How does a nanobody grip a surface that mixes exposed aromatic rings with charged side chains? The target, a DUF7683 domain-containing protein from Pseudomonas, offers a site made mostly of strands, where phenylalanines and leucines lie among glutamates and an arginine. Covering the greasy groups means approaching the charged ones too.

Target sequence: MRYFLEAFDAETEFLVFEVEVPASFEKELTEIMGWNEEQFGFEGYDLNEQKLSLIERLIGKRLADPRYTFQLTCNL

Starting nanobody: QVQLVESGGGLVQPRGSLRLSCAASGFTQSIKATSWYRQAPGKEREMVSTIRSVRDITNYSDSVKGRFTISRDNAKNTVYLHMNSLKPEDTAVYYCNARRKNSDPWGQGTQVTVSS

The predicted pose of the binder on its target:
């Protein structure tokens, strides 16, 4: 399973950039997202400010910007 | 809305090569990743290869790694699957899939048959 933090332009909804979240953080992602079941690899979850901030701390990056909306995605 | 059309399938001999094409139309800038899947008779559909749109990050199933190459031509809105060293077990309908934020359209499929 590969995880991406994806930034979409708030006006167009096109993907602008993405950052891979290392799979070694899978347990932390599960806790942050509150997942009770395994992911299938086609999921996309909208992130609020709190969830985005927690993931930013995991990967050591500051990405929040009012131009973007963010999702965490699961990918095979 | 995004539409996908696969082409390039056919009958080929073992150890032969084919190039499949997945032509995208509509709001193609919304595509985050394009994948090839295949489904052989009596089997479940399986992922073959993926290419991501923002960066050319690729992934391959173990069964095709080293034999198949995925690539993208942005000017033509087309993703290719270059299949080399084909085997009878590669016989399947090959489907293109586009991942988008809100929907994941599929093409209609193209038949690849590898025979002796």
């Amino acid at each position: 399973m590969r995880y991406f933090l994806e930034a979409f332009d708030a006006e167009t909804e096109f993907l602008v950039f993405e950052v891979e979240v290392p799979a070694s953080f899978e347990k932390e992602l599960t806790e942050i997202m509150g997942w009770n079941e395994e992911q299938f690899g086609f999921e996309g979850y909208d992130l609020n400010e709190q969830k985005l901030s927690l993931i930013e701390r995991l990967i050591g990056k500051r990405l929040a910007d009012p131009r973007y909306t963010f999702q965490l995605t699961c990918n095979l | 809305q995004v539409q996908l059309v696969e082409s390039g399938g056919g009958l080929v001999q073992p150890r032969g090569s084919l190039r499949l094409s997945c032509a995208a139309s509509g709001f193609t800038q919304s595509i985050k990743a394009t994948s090839w899947y295949r489904q052989a008779p009596g089997k479940e559909r399986e992922m073959v290869s993926t290419i991501r749109s923002v960066r050319d990050i690729t992934n391959y199933s173990d069964s095709v790694k080293g034999r198949f190459t995925i690539s993208r031509d942005n000017a033509k809105n087309t993703v290719y699957l270059h299949m080399n060293s084909l085997k009878p077990e590669d016989t399947a309908v090959y489907y293109c899939n586009a991942r988008r934020k809100n929907s994941d359209p599929w093409g209609q499929g193209t038949q690849v048959t590898v025979s002796s």

Structures and outcomes alike are computed, with each effect judged by comparing modelled interfaces rather than by measurement. Numbering is sequential along each chain, not by an antibody scheme. Each candidate makes its swaps in the working design, the best binder so far, and is compared with it.

Q: Is predicted binding diminished in the Q29L/R99K variant?

A: Yes, greatly. In the binder, Q29 of CDR1 rests on target F14, while R99 of CDR3 packs on target F42 and hydrogen-bonds to N75 and the backbone of G41, F42, E43 and C74. The candidate has no reliable pose. Lysine keeps the charge but probably cannot reproduce that network, though Q29L may contribute.

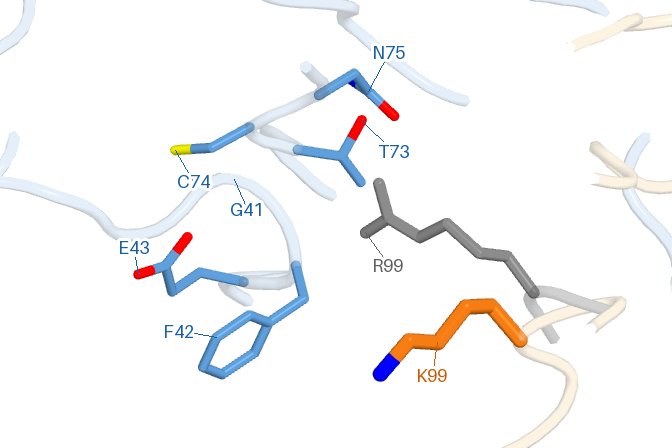
R99K overlaid on the earlier pose near target F42, C74 and N75, with the old side chain gray, the new one orange and target residues blue. In every panel, a dashed line is a polar contact in that particular model; the text goes by what most predictions agree on, which may be fewer bonds.

Q: Is the V54I variant predicted to bind more tightly than the working design?

A: Yes, more tightly. Both side chains at this CDR2 position pack on target L15, and isoleucine's extra carbon plausibly improves the hydrophobic fit. V54I enters the working design.

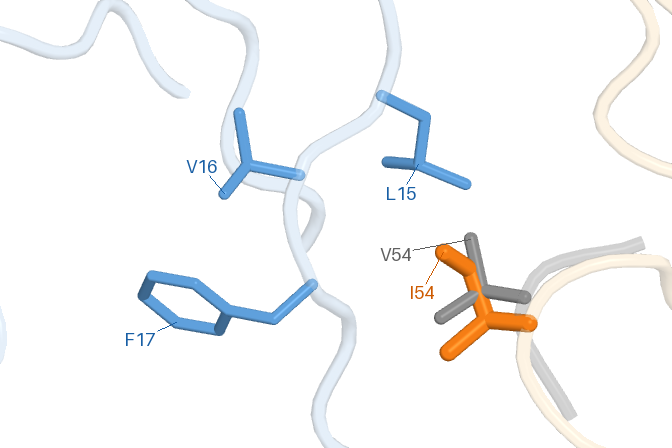
V54I beside target L15, V16 and F17.

Q: Would you expect I54P/N59Q to help this binder engage the target?

A: No, it should hinder engagement severely. Binder I54 lies against target L15, while N59, also in CDR2, only grazes target R2 and L76. No dependable pose emerges. Proline may distort the loop, but neither swap is isolated.

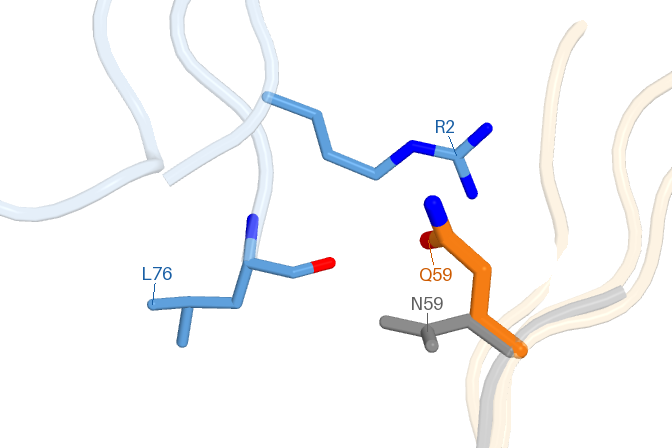
N59Q overlaid on the earlier pose near target R2 and L76.

Q: Does R52Y/I57W/R99Y disrupt the modelled association?

A: Yes, badly. Binder R52, in CDR2, forms salt bridges with target E6 and E18, whereas I57 merely brushes target R2. The candidate's placement is uncertain. Losing both arginines, with their charges and hydrogen bonds, seems the likeliest cause.

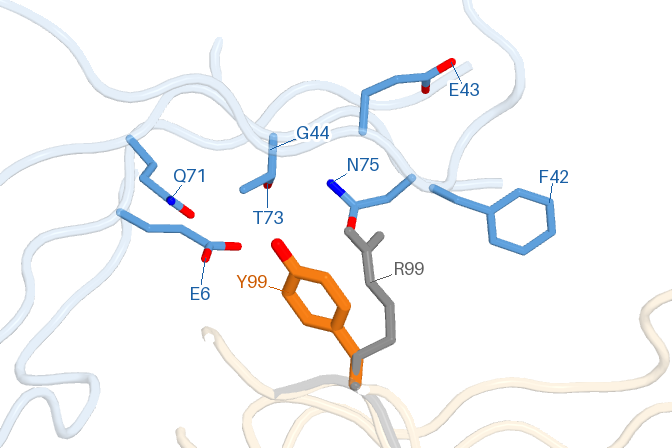
R99Y overlaid on the earlier pose near target F42, E43 and N75.

Q: If S30I/N59R/R99P went into the binder, would the predicted complex be more or less stable?

A: Much less stable. Binder S30 and N59 make only marginal contacts, and no convincing pose remains. Proline cannot donate R99's hydrogen bonds, and an arginine at 59 might repel target R2.

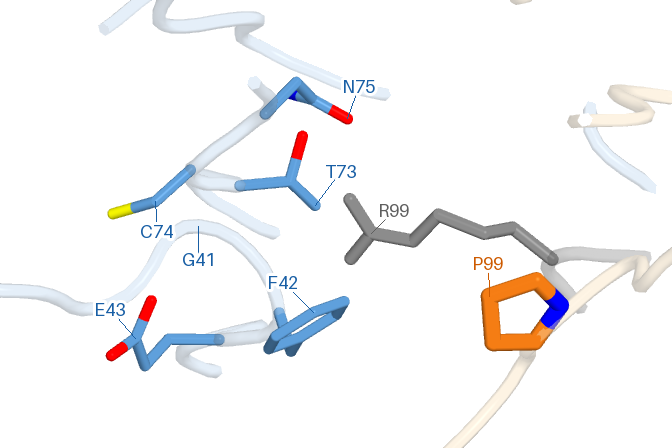
R99P overlaid on the earlier pose near target F42, C74 and N75.

Q: What does K101N do to predicted binding?

A: It weakens binding sharply. Binder K101, in CDR3, packs on target F8 and Q71 and forms a salt bridge with E13. This swap alone leaves no trustworthy pose, suggesting that short, neutral asparagine cannot replace lysine's reach and charge.

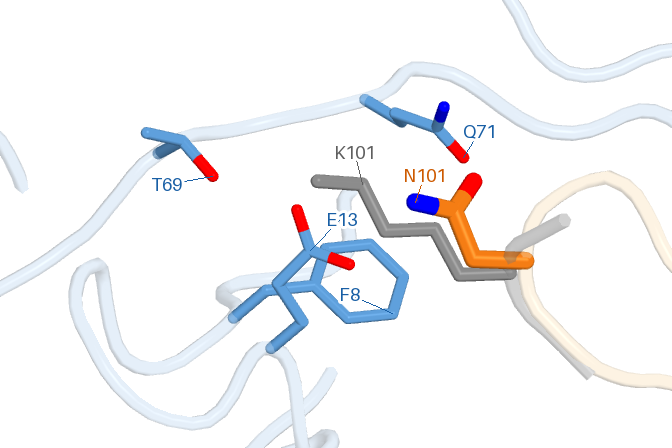
K101N overlaid on the earlier pose near target F8, E13 and Q71.

Q: Is modelled binding diminished in the S30F/I54W/N59M variant?

A: Yes, heavily. All three side chains grow, and the model cannot place the binder with confidence. Tryptophan may be too bulky where I54 meets target L15, though the other swaps could share the blame.

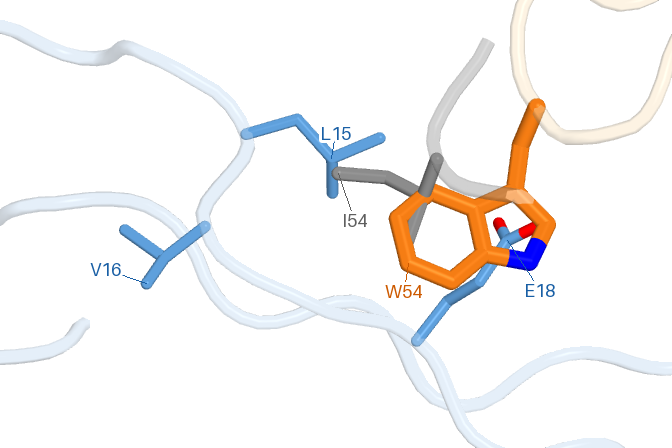
I54W beside target L15, V16 and E18.

Q: Should the I57K/R99K/K101T variant bind more tightly than the working design?

A: No, far less tightly by prediction. No clear pose survives. The swaps replace both CDR3 residues that reach target F42 and F8, and add a positive charge near target R2. Any of these could hurt.

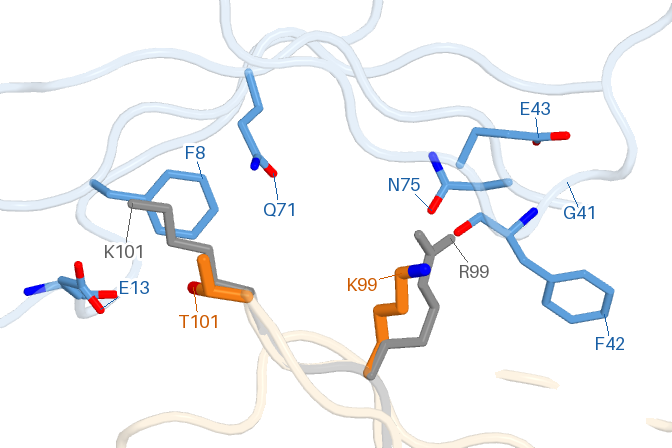
R99K and K101T overlaid on the earlier pose near target F8, E13, F42 and N75.

Q: Would you expect R52G to help engagement?

A: No, it should be a major hindrance. Binder R52 packs on target F4, pairs with E6 and E18, and hydrogen-bonds to N75. Glycine offers none of this, and the pose becomes unreliable. As a lone swap, it directly supports the arginine's importance.

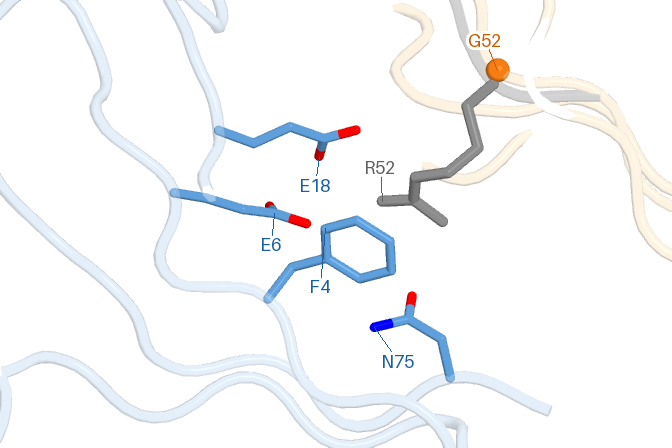
R52G overlaid on the earlier pose near target F4, E6, E18 and N75.

Q: Does K32M/I57D/N102K disrupt the predicted association?

A: Yes, severely. Binder K32, in CDR1, lies across target F8 and L15 and pairs with E6, while N102, in CDR3, hydrogen-bonds to target E13. No firm pose is found. Methionine could keep the packing but not the salt bridge, one possible cause among three swaps.

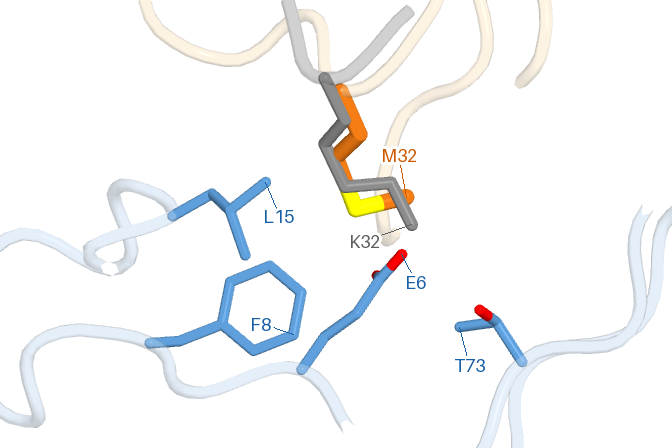
K32M beside target E6, F8 and L15.

Q: With I54F/T58E/N102S, would the modelled complex be more or less stable?

A: Far less stable. Binder T58 scarcely reaches target R2, so has little contact to lose. Phenylalanine may crowd target L15, or serine fall short of target E13, but without a credible pose these remain guesses.

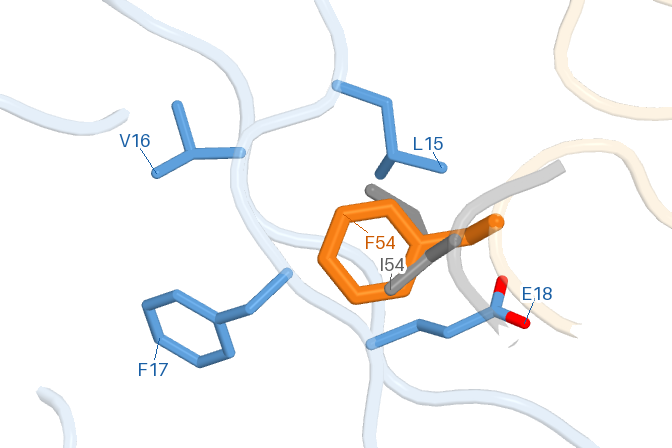
I54F beside target L15, F17 and E18.

Q: What does S30T/K32E do to predicted binding?

A: It weakens binding greatly. Binder T30 packs on target F14, and E32 retains lysine's packing, but now sets a negative charge against target E6. Binder K101 also loses its salt bridge with target E13. Repulsion probably outweighs the contacts gained, which include binder Q29's backbone hydrogen bond with target L15.

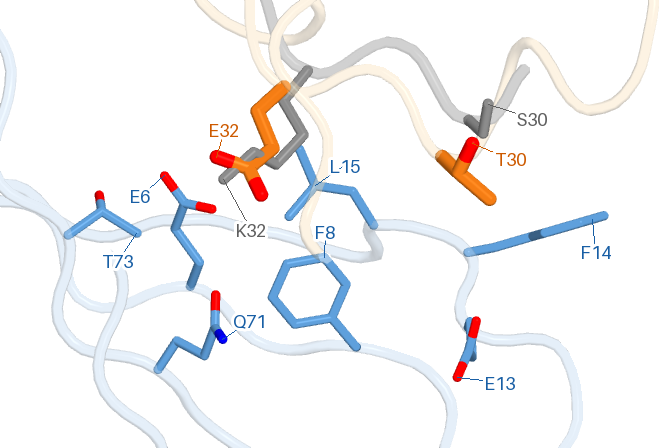
K32E and S30T near target E6, F8, F14 and L15.

Q: Is predicted binding diminished in the Q29D/N59H variant?

A: No, it is enhanced. Binder D29 rests on target F14 as glutamine did. H59 packs on and hydrogen-bonds to target R2, which asparagine hardly reached. That may explain the gain, although neither swap is tested alone. Both join the working design.

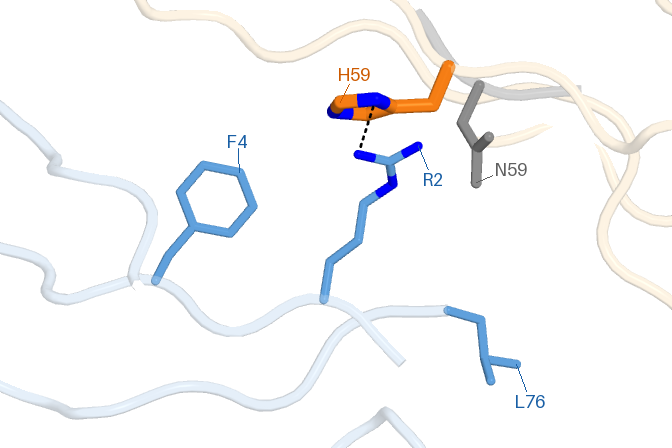
N59H beside target R2, F4 and L76.

Q: Is the D29Q/R99Q variant predicted to bind more tightly than the working design?

A: No, much less tightly. Its pose is unresolved. Glutamine at 29 was tolerated earlier, so suspicion falls on R99Q, which is shorter than arginine and has fewer donors for the target's backbone oxygens.

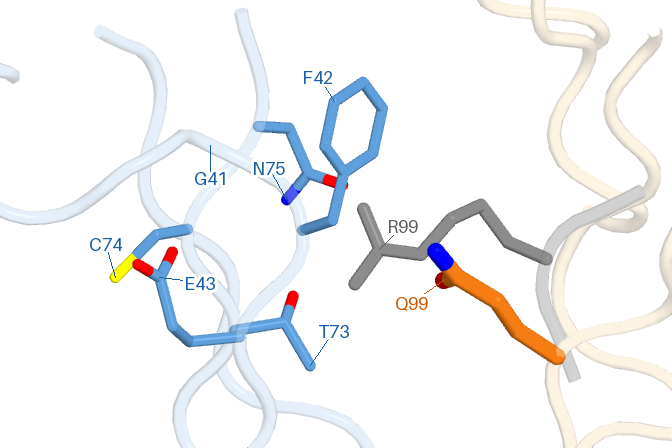
R99Q beside target G41, F42, C74 and N75.

Q: Would you expect S30L/H59N/R99P to help the binder engage?

A: No, it should hinder engagement greatly. The swaps enlarge a residue skimming target F14, remove the histidine that meets target R2, and strip away R99's hydrogen bonds. With no reliable pose, their effects cannot be separated.

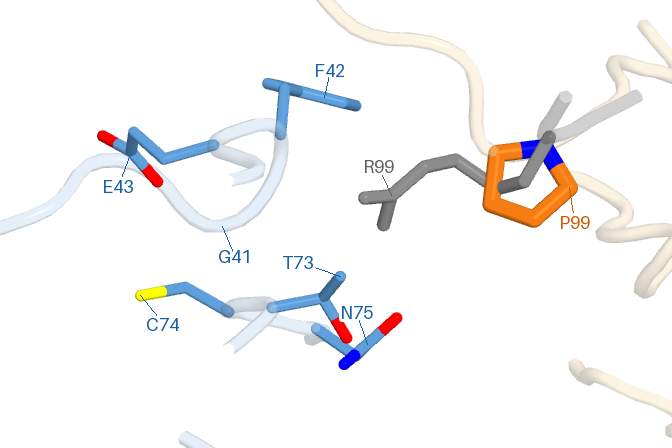
R99P overlaid on the earlier pose near target G41, F42 and N75.

Q: Does F27Y/T50G/I57D disrupt the modelled association?

A: Yes, strongly. Binder positions 27, in CDR1, and 50, in CDR2, make no lasting target contact before or after. D57 gains a salt bridge with target R2 but sits near the like-charged E20, and binder H59 stops packing on R2. Repulsion may contribute, or glycine may loosen CDR2.

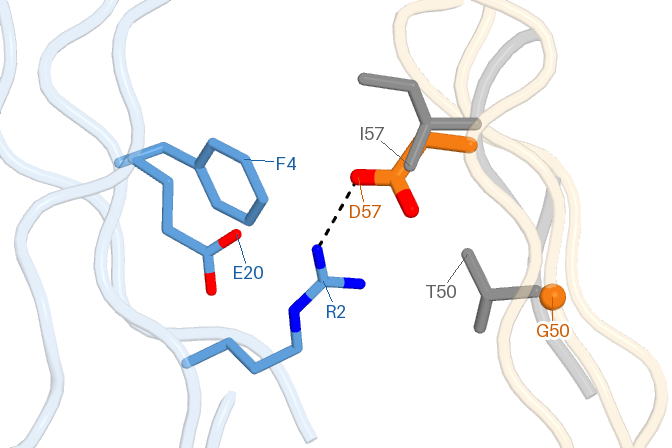
I57D and T50G near target R2, F4 and E20.

Q: If F27Y/R55N/I57D went into the binder, would the predicted complex be more or less stable?

A: More stable. Binder Y27 now packs on target F14 and hydrogen-bonds to the backbone of T12. D57 pairs with target R2, without the close approach to E20. Binder H59 shifts its packing from R2 to L76, K101 trades its E13 salt bridge for packing and a backbone hydrogen bond with Q71, and R99 loses its bond to G41.

The previous candidate shares F27Y and I57D, so keeping T50, introducing N55, or both apparently makes the difference. Neither residue steadily touches the target, so contacts alone cannot say why. All three swaps are kept.

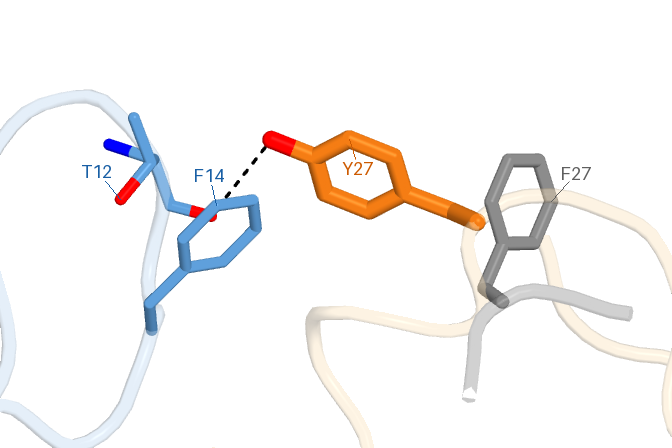
F27Y beside target T12 and F14.

The best design overall carries F27Y/Q29D/V54I/R55N/I57D/N59H. It is predicted to bind far better than the starting nanobody, with moderate confidence in its interface.

Final sequence: QVQLVESGGGLVQPRGSLRLSCAASGYTDSIKATSWYRQAPGKEREMVSTIRSINDDTHYSDSVKGRFTISRDNAKNTVYLHMNSLKPEDTAVYYCNARRKNSDPWGQGTQVTVSS

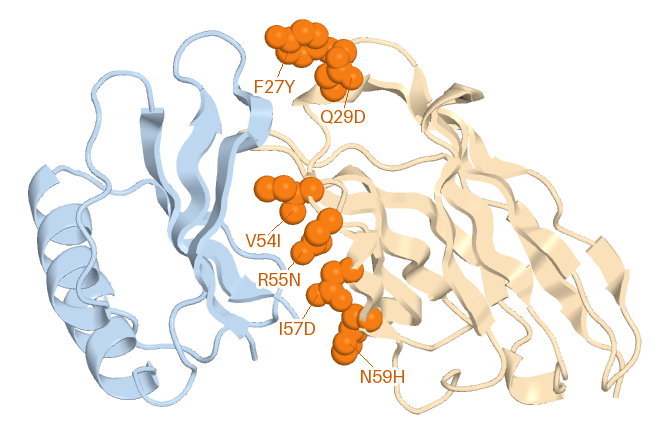
The final complex, with the target pale blue, the binder pale orange and the changed side chains as orange spheres.

For this target, the predictions favor long, positive binder side chains at the core: R52 between target E6 and E18, K32 against E6, F8 and L15, K101 across F8 and E13, and R99 by F42, N75 and the nearby backbone. Single swaps support R52 and K101, while the case for K32 and R99 rests on combinations.

Around that core, they favor a medium, branched hydrophobe at 54 against target L15. With less certainty, they also favor tyrosine at 27 for target T12 and F14, aspartate at 57 for R2, histidine at 59 near R2 and L76, and N102 kept beside E13. They argue against a negative charge facing target E6 and against shortening or neutralizing the core residues. Proline or large aromatics at 54 and glycine at 50 also look risky, though each appears only alongside other swaps.